Substitutions in a minibinder against a Bacillus recombinase

The target was a resolvase/invertase-type recombinase catalytic domain-containing protein from Bacillus.

Target sequence: MIYGYVRKSSEIQKPMLLKNIEELNQAGAEKVYCEIASESSEEKQALNELIAGLKSGDEVYLLGFNHLSRNESEVKSILEEIKARGAETKVLTK

Starting minibinder, 91 residues: SKKEKIVKVIFSLIEEIAKKYLKQDYKFPVSGYESDAFLEEEAKILLKQGEEYIDTAFEIAEKRKGKSKELEKARKEFKERLKKEVEEILN

Predicted structure:
């Protein structure tokens, strides 16, 4: 199955959430997980639900790695967990 | 917190619009808004941002279905609901 993931802050200066979901759907994502979290929040409820349901052969589409975390070490850890479940991650360009 | 309630109202309305007019059953969990510091100023900003989210959702619906009196009426009704619910949270 092809998943998408979007994380947005409520300090919303540009209302891109639905447009970002549409972009992921147009690229082939069948289900998009979303969450709204303050800048200081480390909560990743939707991301954790996505990862918990991954099966071998699944794909995860992102608009950028920064949606997984601001911390590059944590991004690498999350990508390794996705890969360990047999899934692949794709960052969409254009 | 009242700020978190406002953010939840905004995205609950977006969930409803997406279901009714975009045929999408999205969920937007909200977290991390634990303080009401500067609530009066931030509530005004959040209300404006929520109105922009509503406008964008209906712009997407109009691109898919064409403009209509139904969509125009619904857009106004959702903006009025947002304003009312924010005022209730602040009182």
């Amino acid at each position: 199955m092809i998943y998408g993931y979007v994380r947005k802050s409520s300090e919303i200066q540009k209302p891109m959430l639905l447009k970002n979901i549409e972009e992921l759907n147009q690229a082939g994502a069948e289900k998009v997980y979303c969450e709204i979290a303050s800048e200081s929040s480390e909560e990743k409820q939707a991301l954790n639900e996505l990862i918990a349901g991954l099966k071998s052969g699944d794909e995860v589409y992102l608009l950028g790695f920064n949606h997984l975390s601001r911390n590059e070490s944590e991004v690498k850890s999350i990508l390794e967990e996705i890969k360990a479940r047999g899934a692949e991650t794709k960052v969409l360009t254009k | 917190s009242k700020k978190e309630k406002i953010v939840k109202v905004i995205f609950s309305l977006i969930e409803e619009i997406a279901k009714k007019y975009l045929k999408q059953d999205y969920k937007f969990p909200v977290s991390g808004y634990e303080s009401d510091a500067f609530l009066e100023e931030e509530a005004k900003i959040l209300l404006k941002q929520g109105e922009e989210y509503i406008d964008t959702a209906f712009e997407i619906a109009e691109k898919r279905k064409g403009k209509s009196k139904e969509l125009e009426k619904a857009r106004k009704e959702f903006k009025e609901r947002l304003k009312k619910e924010v005022e209730e949270i602040l009182n």

Every structure and every effect on binding described here was a computed prediction, not a measurement.

Trial 1. F11I with Y33E gave a far poorer predicted binder than the starting design, which remained the parent sequence. Binder Phe11, in the first helix, had rested against target Leu17 and Ile36, while binder Tyr33, in a loop, had hydrogen-bonded to target Ser10 and touched Ala37 and Ser38. The variant could not be placed reliably on the target. Losing aromatic surface may have undermined the fit, but the substitutions could not be judged separately.

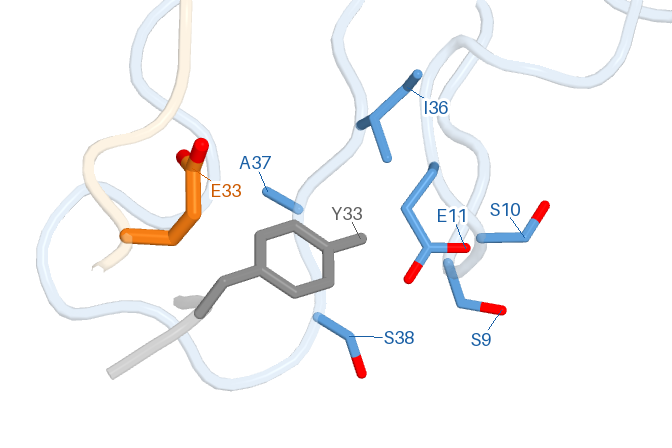
Y33E near target Ser10, Ala37 and Ser38, with the old side chain gray, the new one orange and target residues blue. Dashes in these pictures mark polar contacts in a single prediction; only those that persist from model to model count as bonds in the text.

Trial 2. Y53S and I60K had a strongly negative predicted effect and were discarded. In the binder's second helix, Tyr53 had covered target Pro15 and Leu17, and Ile60 had met target Leu18. No dependable binding mode emerged for the variant. A small polar serine and a charged lysine were probably poor partners for this hydrophobic patch.

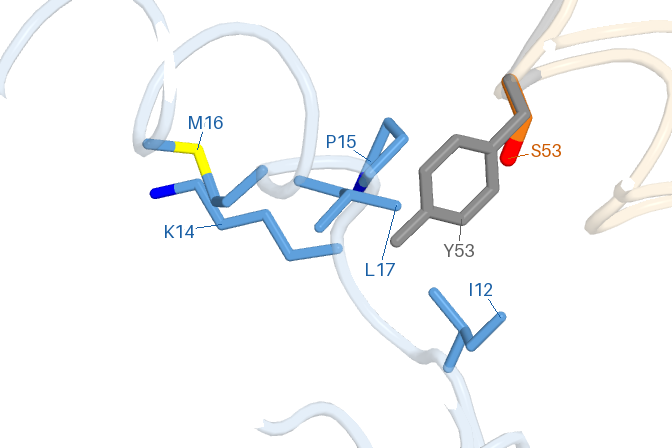
Y53S, overlaid on the parent's pose, near target Pro15, Met16 and Leu17.

Trial 3. V30E with S31N made a poorer predicted binder, and the parent sequence stood. On the binder's strand, Val30 had contacted target Ile36, and Ser31 had formed backbone hydrogen bonds with target Ile36 and Ser38, as well as a hydrogen bond to Ser41. The variant's position was uncertain, so new contacts could not be assigned. Placing a charge against the nonpolar Ile36 was one plausible cost.

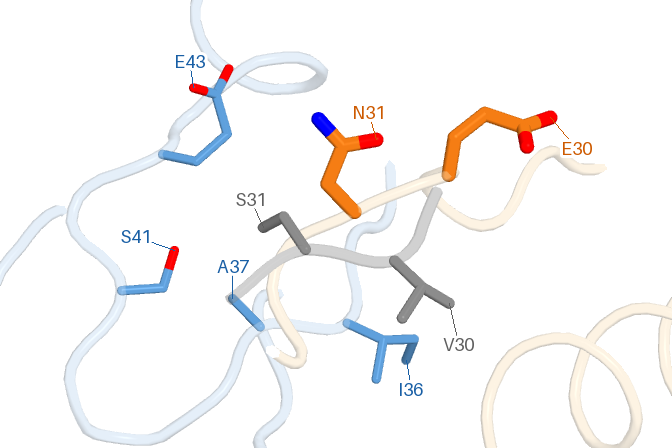
V30E and S31N, overlaid on the parent's pose, near target Ile36, Ser41 and Glu43.

Trial 4. P29S with T56V produced a better predicted binder, which became the parent sequence. Binder Pro29 had touched target Glu35 and paired with the backbone of Ile36. Ser29 kept that pairing, added a backbone hydrogen bond with target Cys34, bonded to Gln45 and touched Ala46. Unlike proline, serine has a backbone NH to donate, which may have improved the strand pairing. In the binder's second helix, Val56 retained threonine's contact with target Pro15 and exchanged Lys19 for Leu18, a suitably nonpolar neighbour. Either substitution could have supplied the gain.

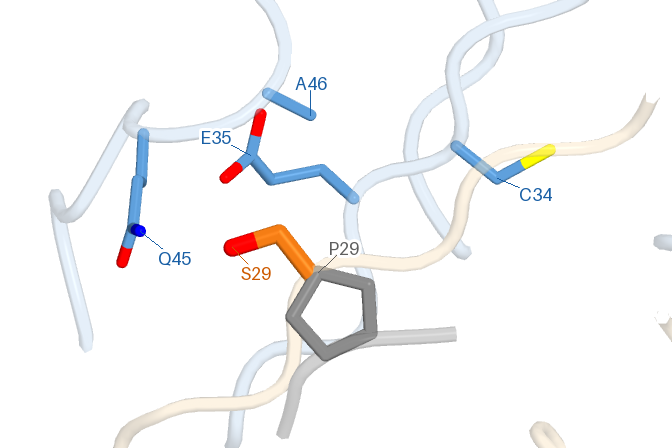
P29S beside target Cys34, Glu35, Gln45 and Ala46.

Trial 5. The predicted effect of F38N was positive, and it was carried forward. Neither phenylalanine nor asparagine at this binder loop position made lasting contact with the target, so the contacts did not explain the improvement.

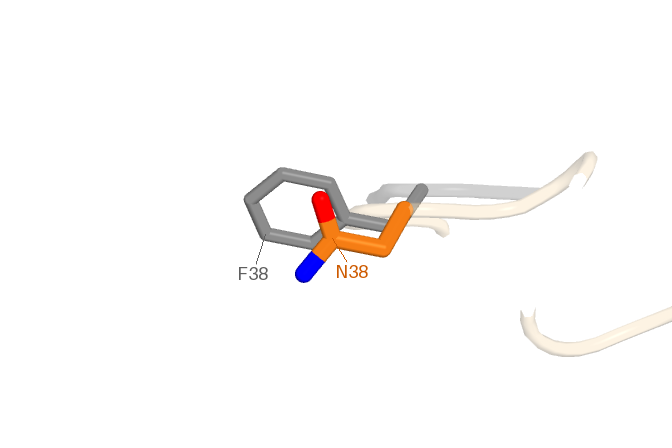
F38N, with no target residue near enough to be drawn.

Trial 6. K27H and R64Y yielded a better predicted binder, and both entered the parent sequence. On the binder's strand, His27 preserved lysine's backbone bonds with target Val32 and Cys34 and its contact with target Tyr33, while a hydrogen bond replaced the salt bridge to Glu49. In the second helix, binder Arg64 had formed a salt bridge with target Glu22. Tyr64 instead lay against Glu22 and hydrogen-bonded to both it and target Gln26, and binder Lys63 took up the salt bridge. This broader engagement of the target helix may have helped, although His27 could also have contributed.

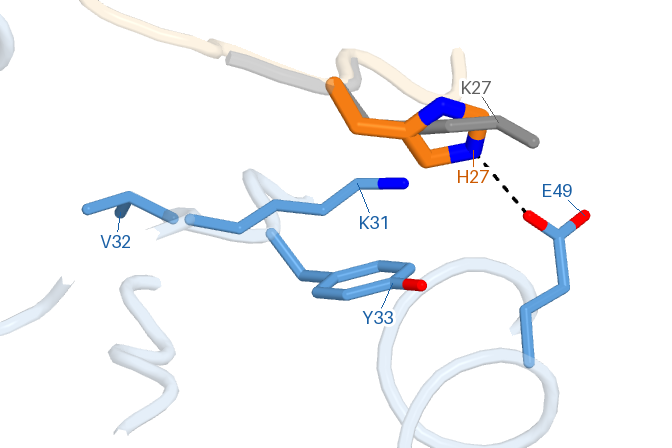
K27H beside target Val32, Tyr33 and Glu49.

Trial 7. Y53W with Y64K had a negative predicted effect and was not kept. Binder Trp53 stayed on target Pro15, Leu17 and Leu18 and reached Lys14, but lost tyrosine's contact with Lys8 and hydrogen bond to Glu11. Binder Lys64 formed a salt bridge with target Glu22 but had no bond to Gln26. The loss of either tyrosine's hydrogen bonding could have mattered.

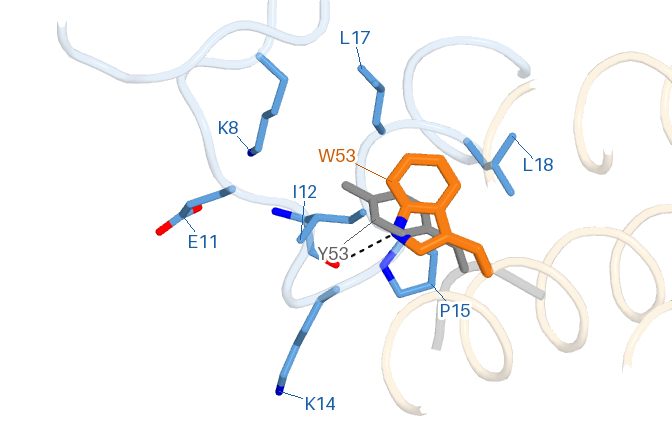
Y53W among target Glu11, Lys14, Pro15, Leu17 and Leu18.

Trial 8. G32Q with Y53W gave a far poorer predicted binder, leaving the parent sequence unchanged. The backbone of binder Gly32 had hydrogen-bonded to target Ser38, whereas Gln32 made no persistent contact, and neighbouring Ser31 also lost its backbone bond to Ser38. Binder Trp53 again covered the hydrophobic patch without bonding to target Glu11. A disturbed loop may have compounded a cost from tryptophan, though neither substitution was tested alone.

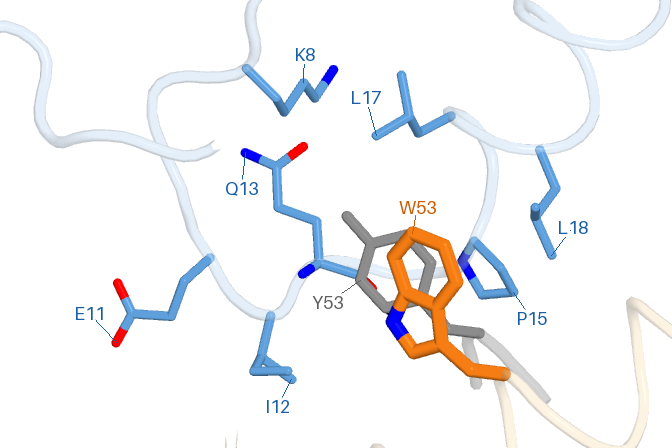
Y53W among target Glu11, Gln13, Pro15, Leu17 and Leu18.

Trial 9. For S31I with I60W, the predicted effect was strongly negative, and both were dropped. Binder Ile31 kept serine's backbone bonds and contact with target Glu43, but also brought a nonpolar side chain against Glu35 and Gln45. Binder Trp60 added target Lys19 to isoleucine's contacts with Leu18 and Glu22. Nearby, binder Lys63 lost its salt bridge to target Glu22, and binder Tyr64 its bond to target Gln26, suggesting that the large ring disturbed the fit between helices.

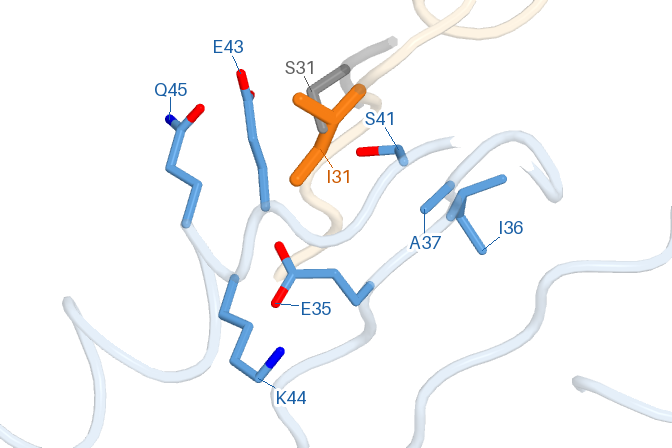
S31I near target Glu35, Ser41, Glu43 and Gln45.

Trial 10. I14Y and Y64L made a poorer predicted binder and were set aside. In the binder's first helix, Tyr14 touched target Leu18 as isoleucine had. Binder Leu64, with no side-chain hydrogen-bonding group, gave up tyrosine's interactions with target Glu22 and Gln26. That was the more visible loss, but a cost from the bulkier Tyr14 could not be excluded.

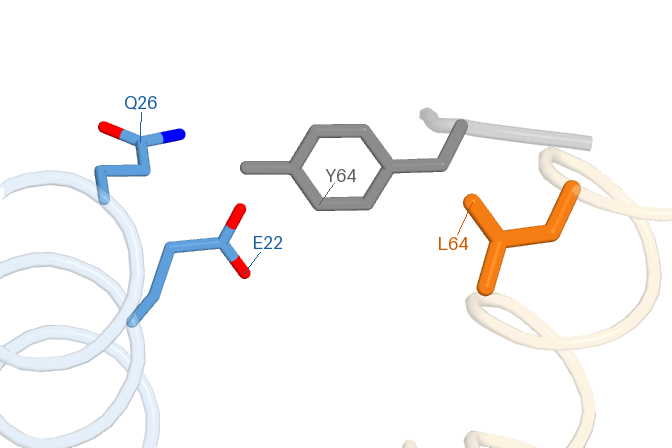
Y64L beside target Glu22 and Gln26.

Trial 11. S29V with Y64H left predicted binding about the same, so the parent sequence was retained. Binder Val29 reproduced serine's backbone bonds with target Cys34 and Ile36 and its contacts with Gln45 and Ala46, consistent with the backbone mattering more here than the hydroxyl. Binder His64 still hydrogen-bonded to target Glu22, although the Gln26 bond and the salt bridge from binder Lys63 disappeared. A polar aromatic ring seemed an adequate stand-in for tyrosine.

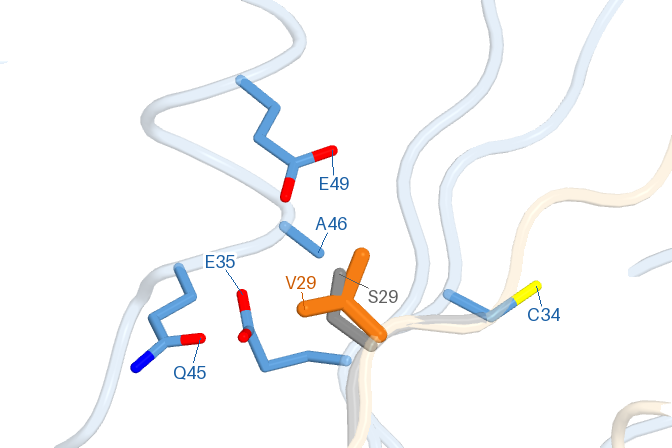
S29V near target Cys34, Gln45 and Ala46.

Trial 12. The predicted effect of D25Q with Y64R was negative, and neither was adopted. On the binder's strand, Gln25 maintained aspartate's contact with target Lys31 and backbone bond with Val32, but removed a negative charge beside that lysine. Binder Arg64 replaced tyrosine's hydrogen bonds with a salt bridge to target Glu22, while binder Lys63 lost its own. Either change could have weakened the polar match.

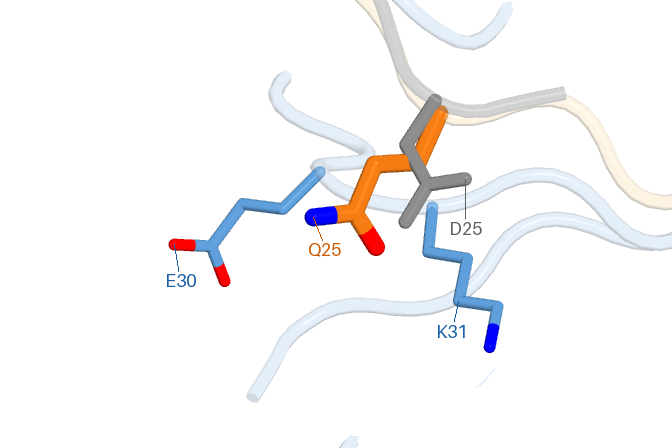
D25Q beside target Glu30 and Lys31.

Trial 13. G32Y was roughly neutral for predicted binding and was not carried forward. Binder Tyr32 only grazed target Ser38, to which glycine had hydrogen-bonded, and binder Tyr33 traded its contact with target Ser38 for one with Ser41. Glycine therefore appeared dispensable, and side-chain size at this position was unlikely to explain trial 8.

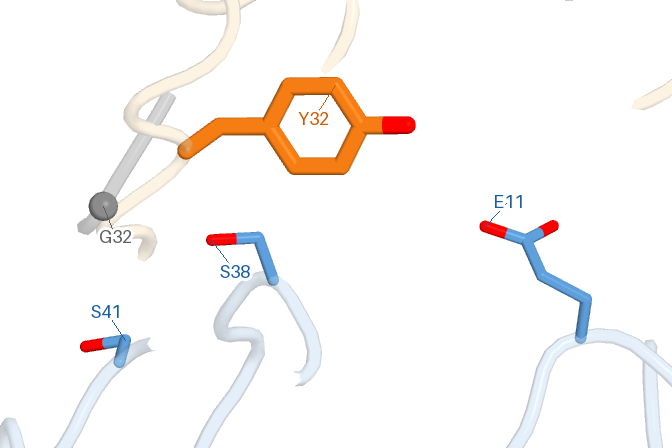
G32Y near target Glu11, Ser38 and Ser41.

Trial 14. D25Y with V56F resulted in a poorer predicted binder and was rejected. Both residues kept their predecessors' contacts, with binder Tyr25 also reaching target Tyr33 and binder Phe56 reaching target Lys19. Contacts elsewhere lapsed, including that of binder Glu52 with target Pro15. The lost charge near target Lys31 or the extra bulk between helices may have outweighed the added surface.

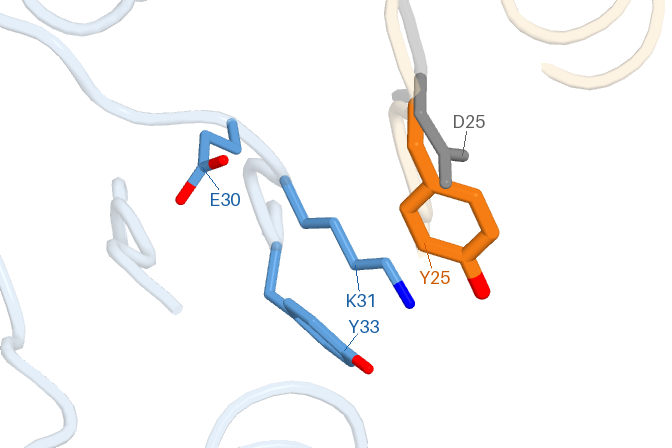
D25Y beside target Glu30, Lys31 and Tyr33.

Trial 15. D25E and A57L had a negative predicted effect, and the parent sequence stood. Binder Glu25 preserved aspartate's charge and its contacts with target Lys31 and Val32. In the second helix, binder Leu57 pressed against target Leu18, which alanine had only brushed, while binder Glu52 again lost target Pro15. Crowding at the helix was a possible cause, as was the longer reach of glutamate.

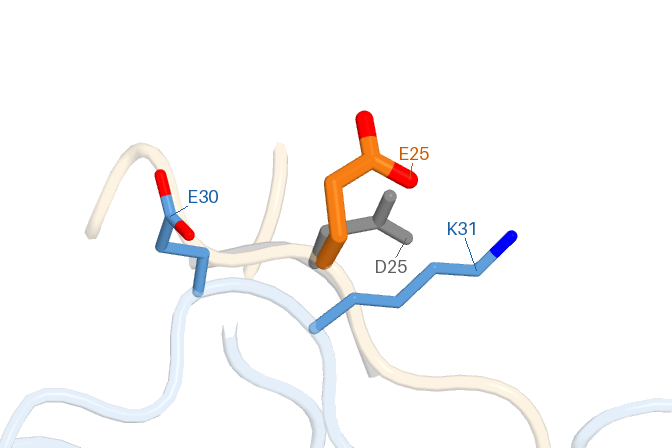
D25E beside target Glu30 and Lys31.

Trial 16. I14V with Q24H was a poorer predicted binder and was not retained. Binder Val14 still touched target Leu18, with a smaller side chain. In the loop before the binder's strand, His24 stayed against target Asn25 but lacked glutamine's hydrogen bond, and binder Tyr26 bonded to Asn25 instead. Either looser packing or the altered hydrogen bonding might have been responsible.

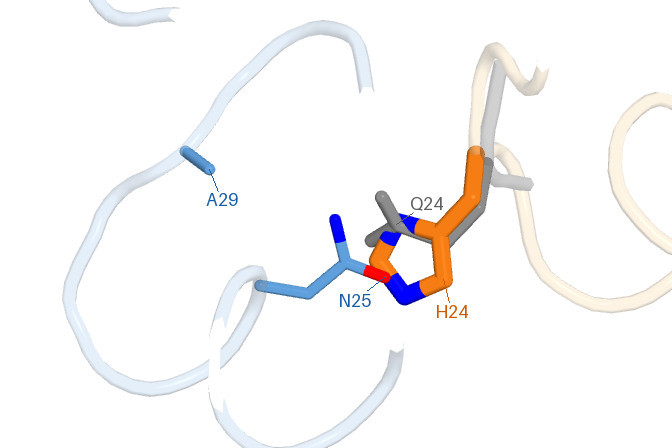
Q24H near target Asn25 and Ala29.

Trial 17. Y33V with K63R made little difference to predicted binding, and the parent sequence was kept. Binder Val33 lost tyrosine's contacts with target Ala37 and Ser38, and the backbone bonds from binder Ser31 and Gly32 to Ser38 also went. Binder Arg63 conserved the salt bridge with target Glu22, and binder Leu46 gained contact with target Ile12. The loop's hold on Ser38 thus seemed replaceable in this background.

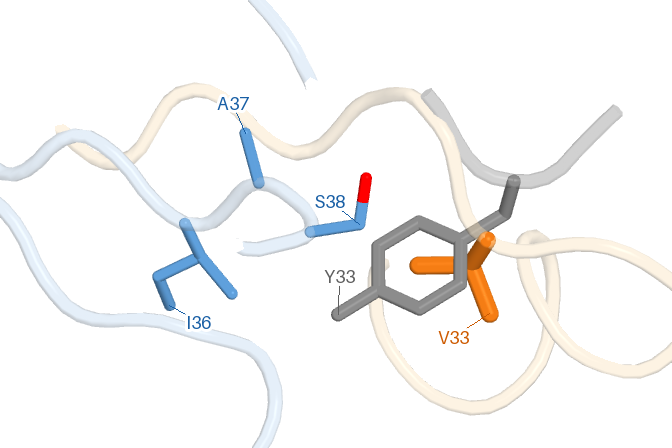
Y33V beside target Ile36, Ala37 and Ser38.

Trial 18. E4L with L22I gave a better predicted binder, and both were kept. Neither position, in the binder's first helix, contacted the target consistently before or after. Binder Ser31 regained a hydrogen bond to target Ser41, and a backbone bond to target Ser38 passed from binder Gly32 to Tyr33. The benefit was presumably indirect, and the contacts did not establish its cause.

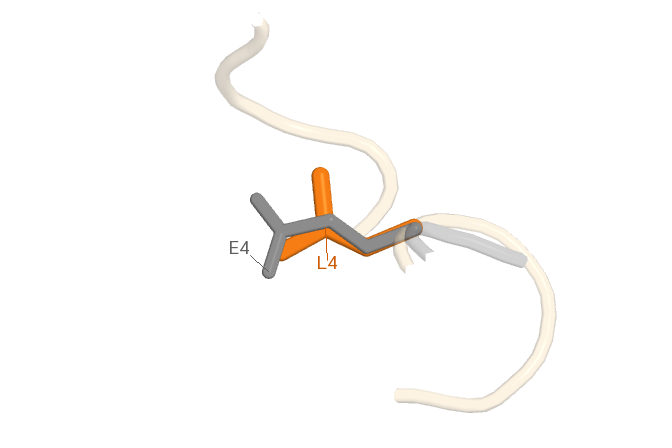
E4L, with no target residue near enough to be drawn.

The best design overall came from trial 18 and carried E4L, L22I, K27H, P29S, F38N, T56V and R64Y. It was a far better predicted binder than the starting design, with a confidently modelled interface.

Final sequence: SKKLKIVKVIFSLIEEIAKKYIKQDYHFSVSGYESDANLEEEAKILLKQGEEYIDVAFEIAEKYKGKSKELEKARKEFKERLKKEVEEILN

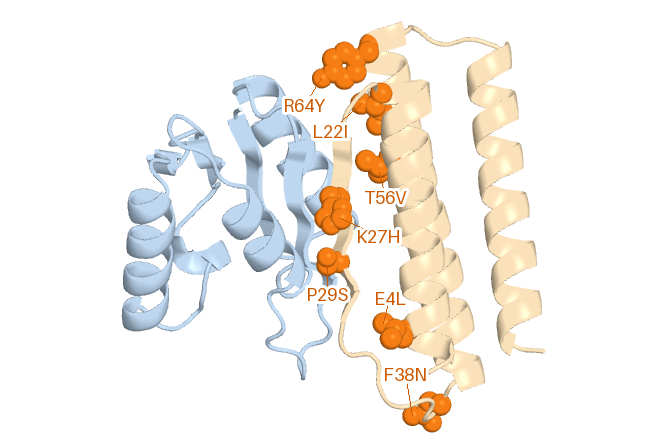
The final complex, with the target pale blue, the binder pale orange and side chains that differ from the start shown as orange spheres.

The predictions favored a binder whose strand, at positions 25 to 31, paired with the target backbone at Val32, Cys34, Ile36 and Ser38. Position 29 suited a residue with a free backbone NH, such as serine or valine. Binder Phe11, Tyr26, Phe28 and Val30 provided hydrophobic cover for target Ile21 and Ile36. Around them, the favored design matched polar partners: binder Gln24 with target Asn25, Asp25 with target Lys31, His27 with target Glu49, and Ser31 with target Ser41.

Against target Pro15, Leu17 and Leu18, the predictions favored binder Tyr53 and modest aliphatic side chains at positions 14, 56 and 60, with alanine at 57. Near target Glu22 and Gln26, they favored lysine or arginine at binder position 63 and a hydrogen-bonding ring, tyrosine or histidine, at 64. Loop positions 32 and 33 tolerated some change. The predictions disfavored small polar or charged residues on the hydrophobic patches, extra bulk at 53, 56, 57 or 60, a nonpolar residue at 31, and replacement of Asp25, though these lessons came from paired substitutions and remained inferences for any single position.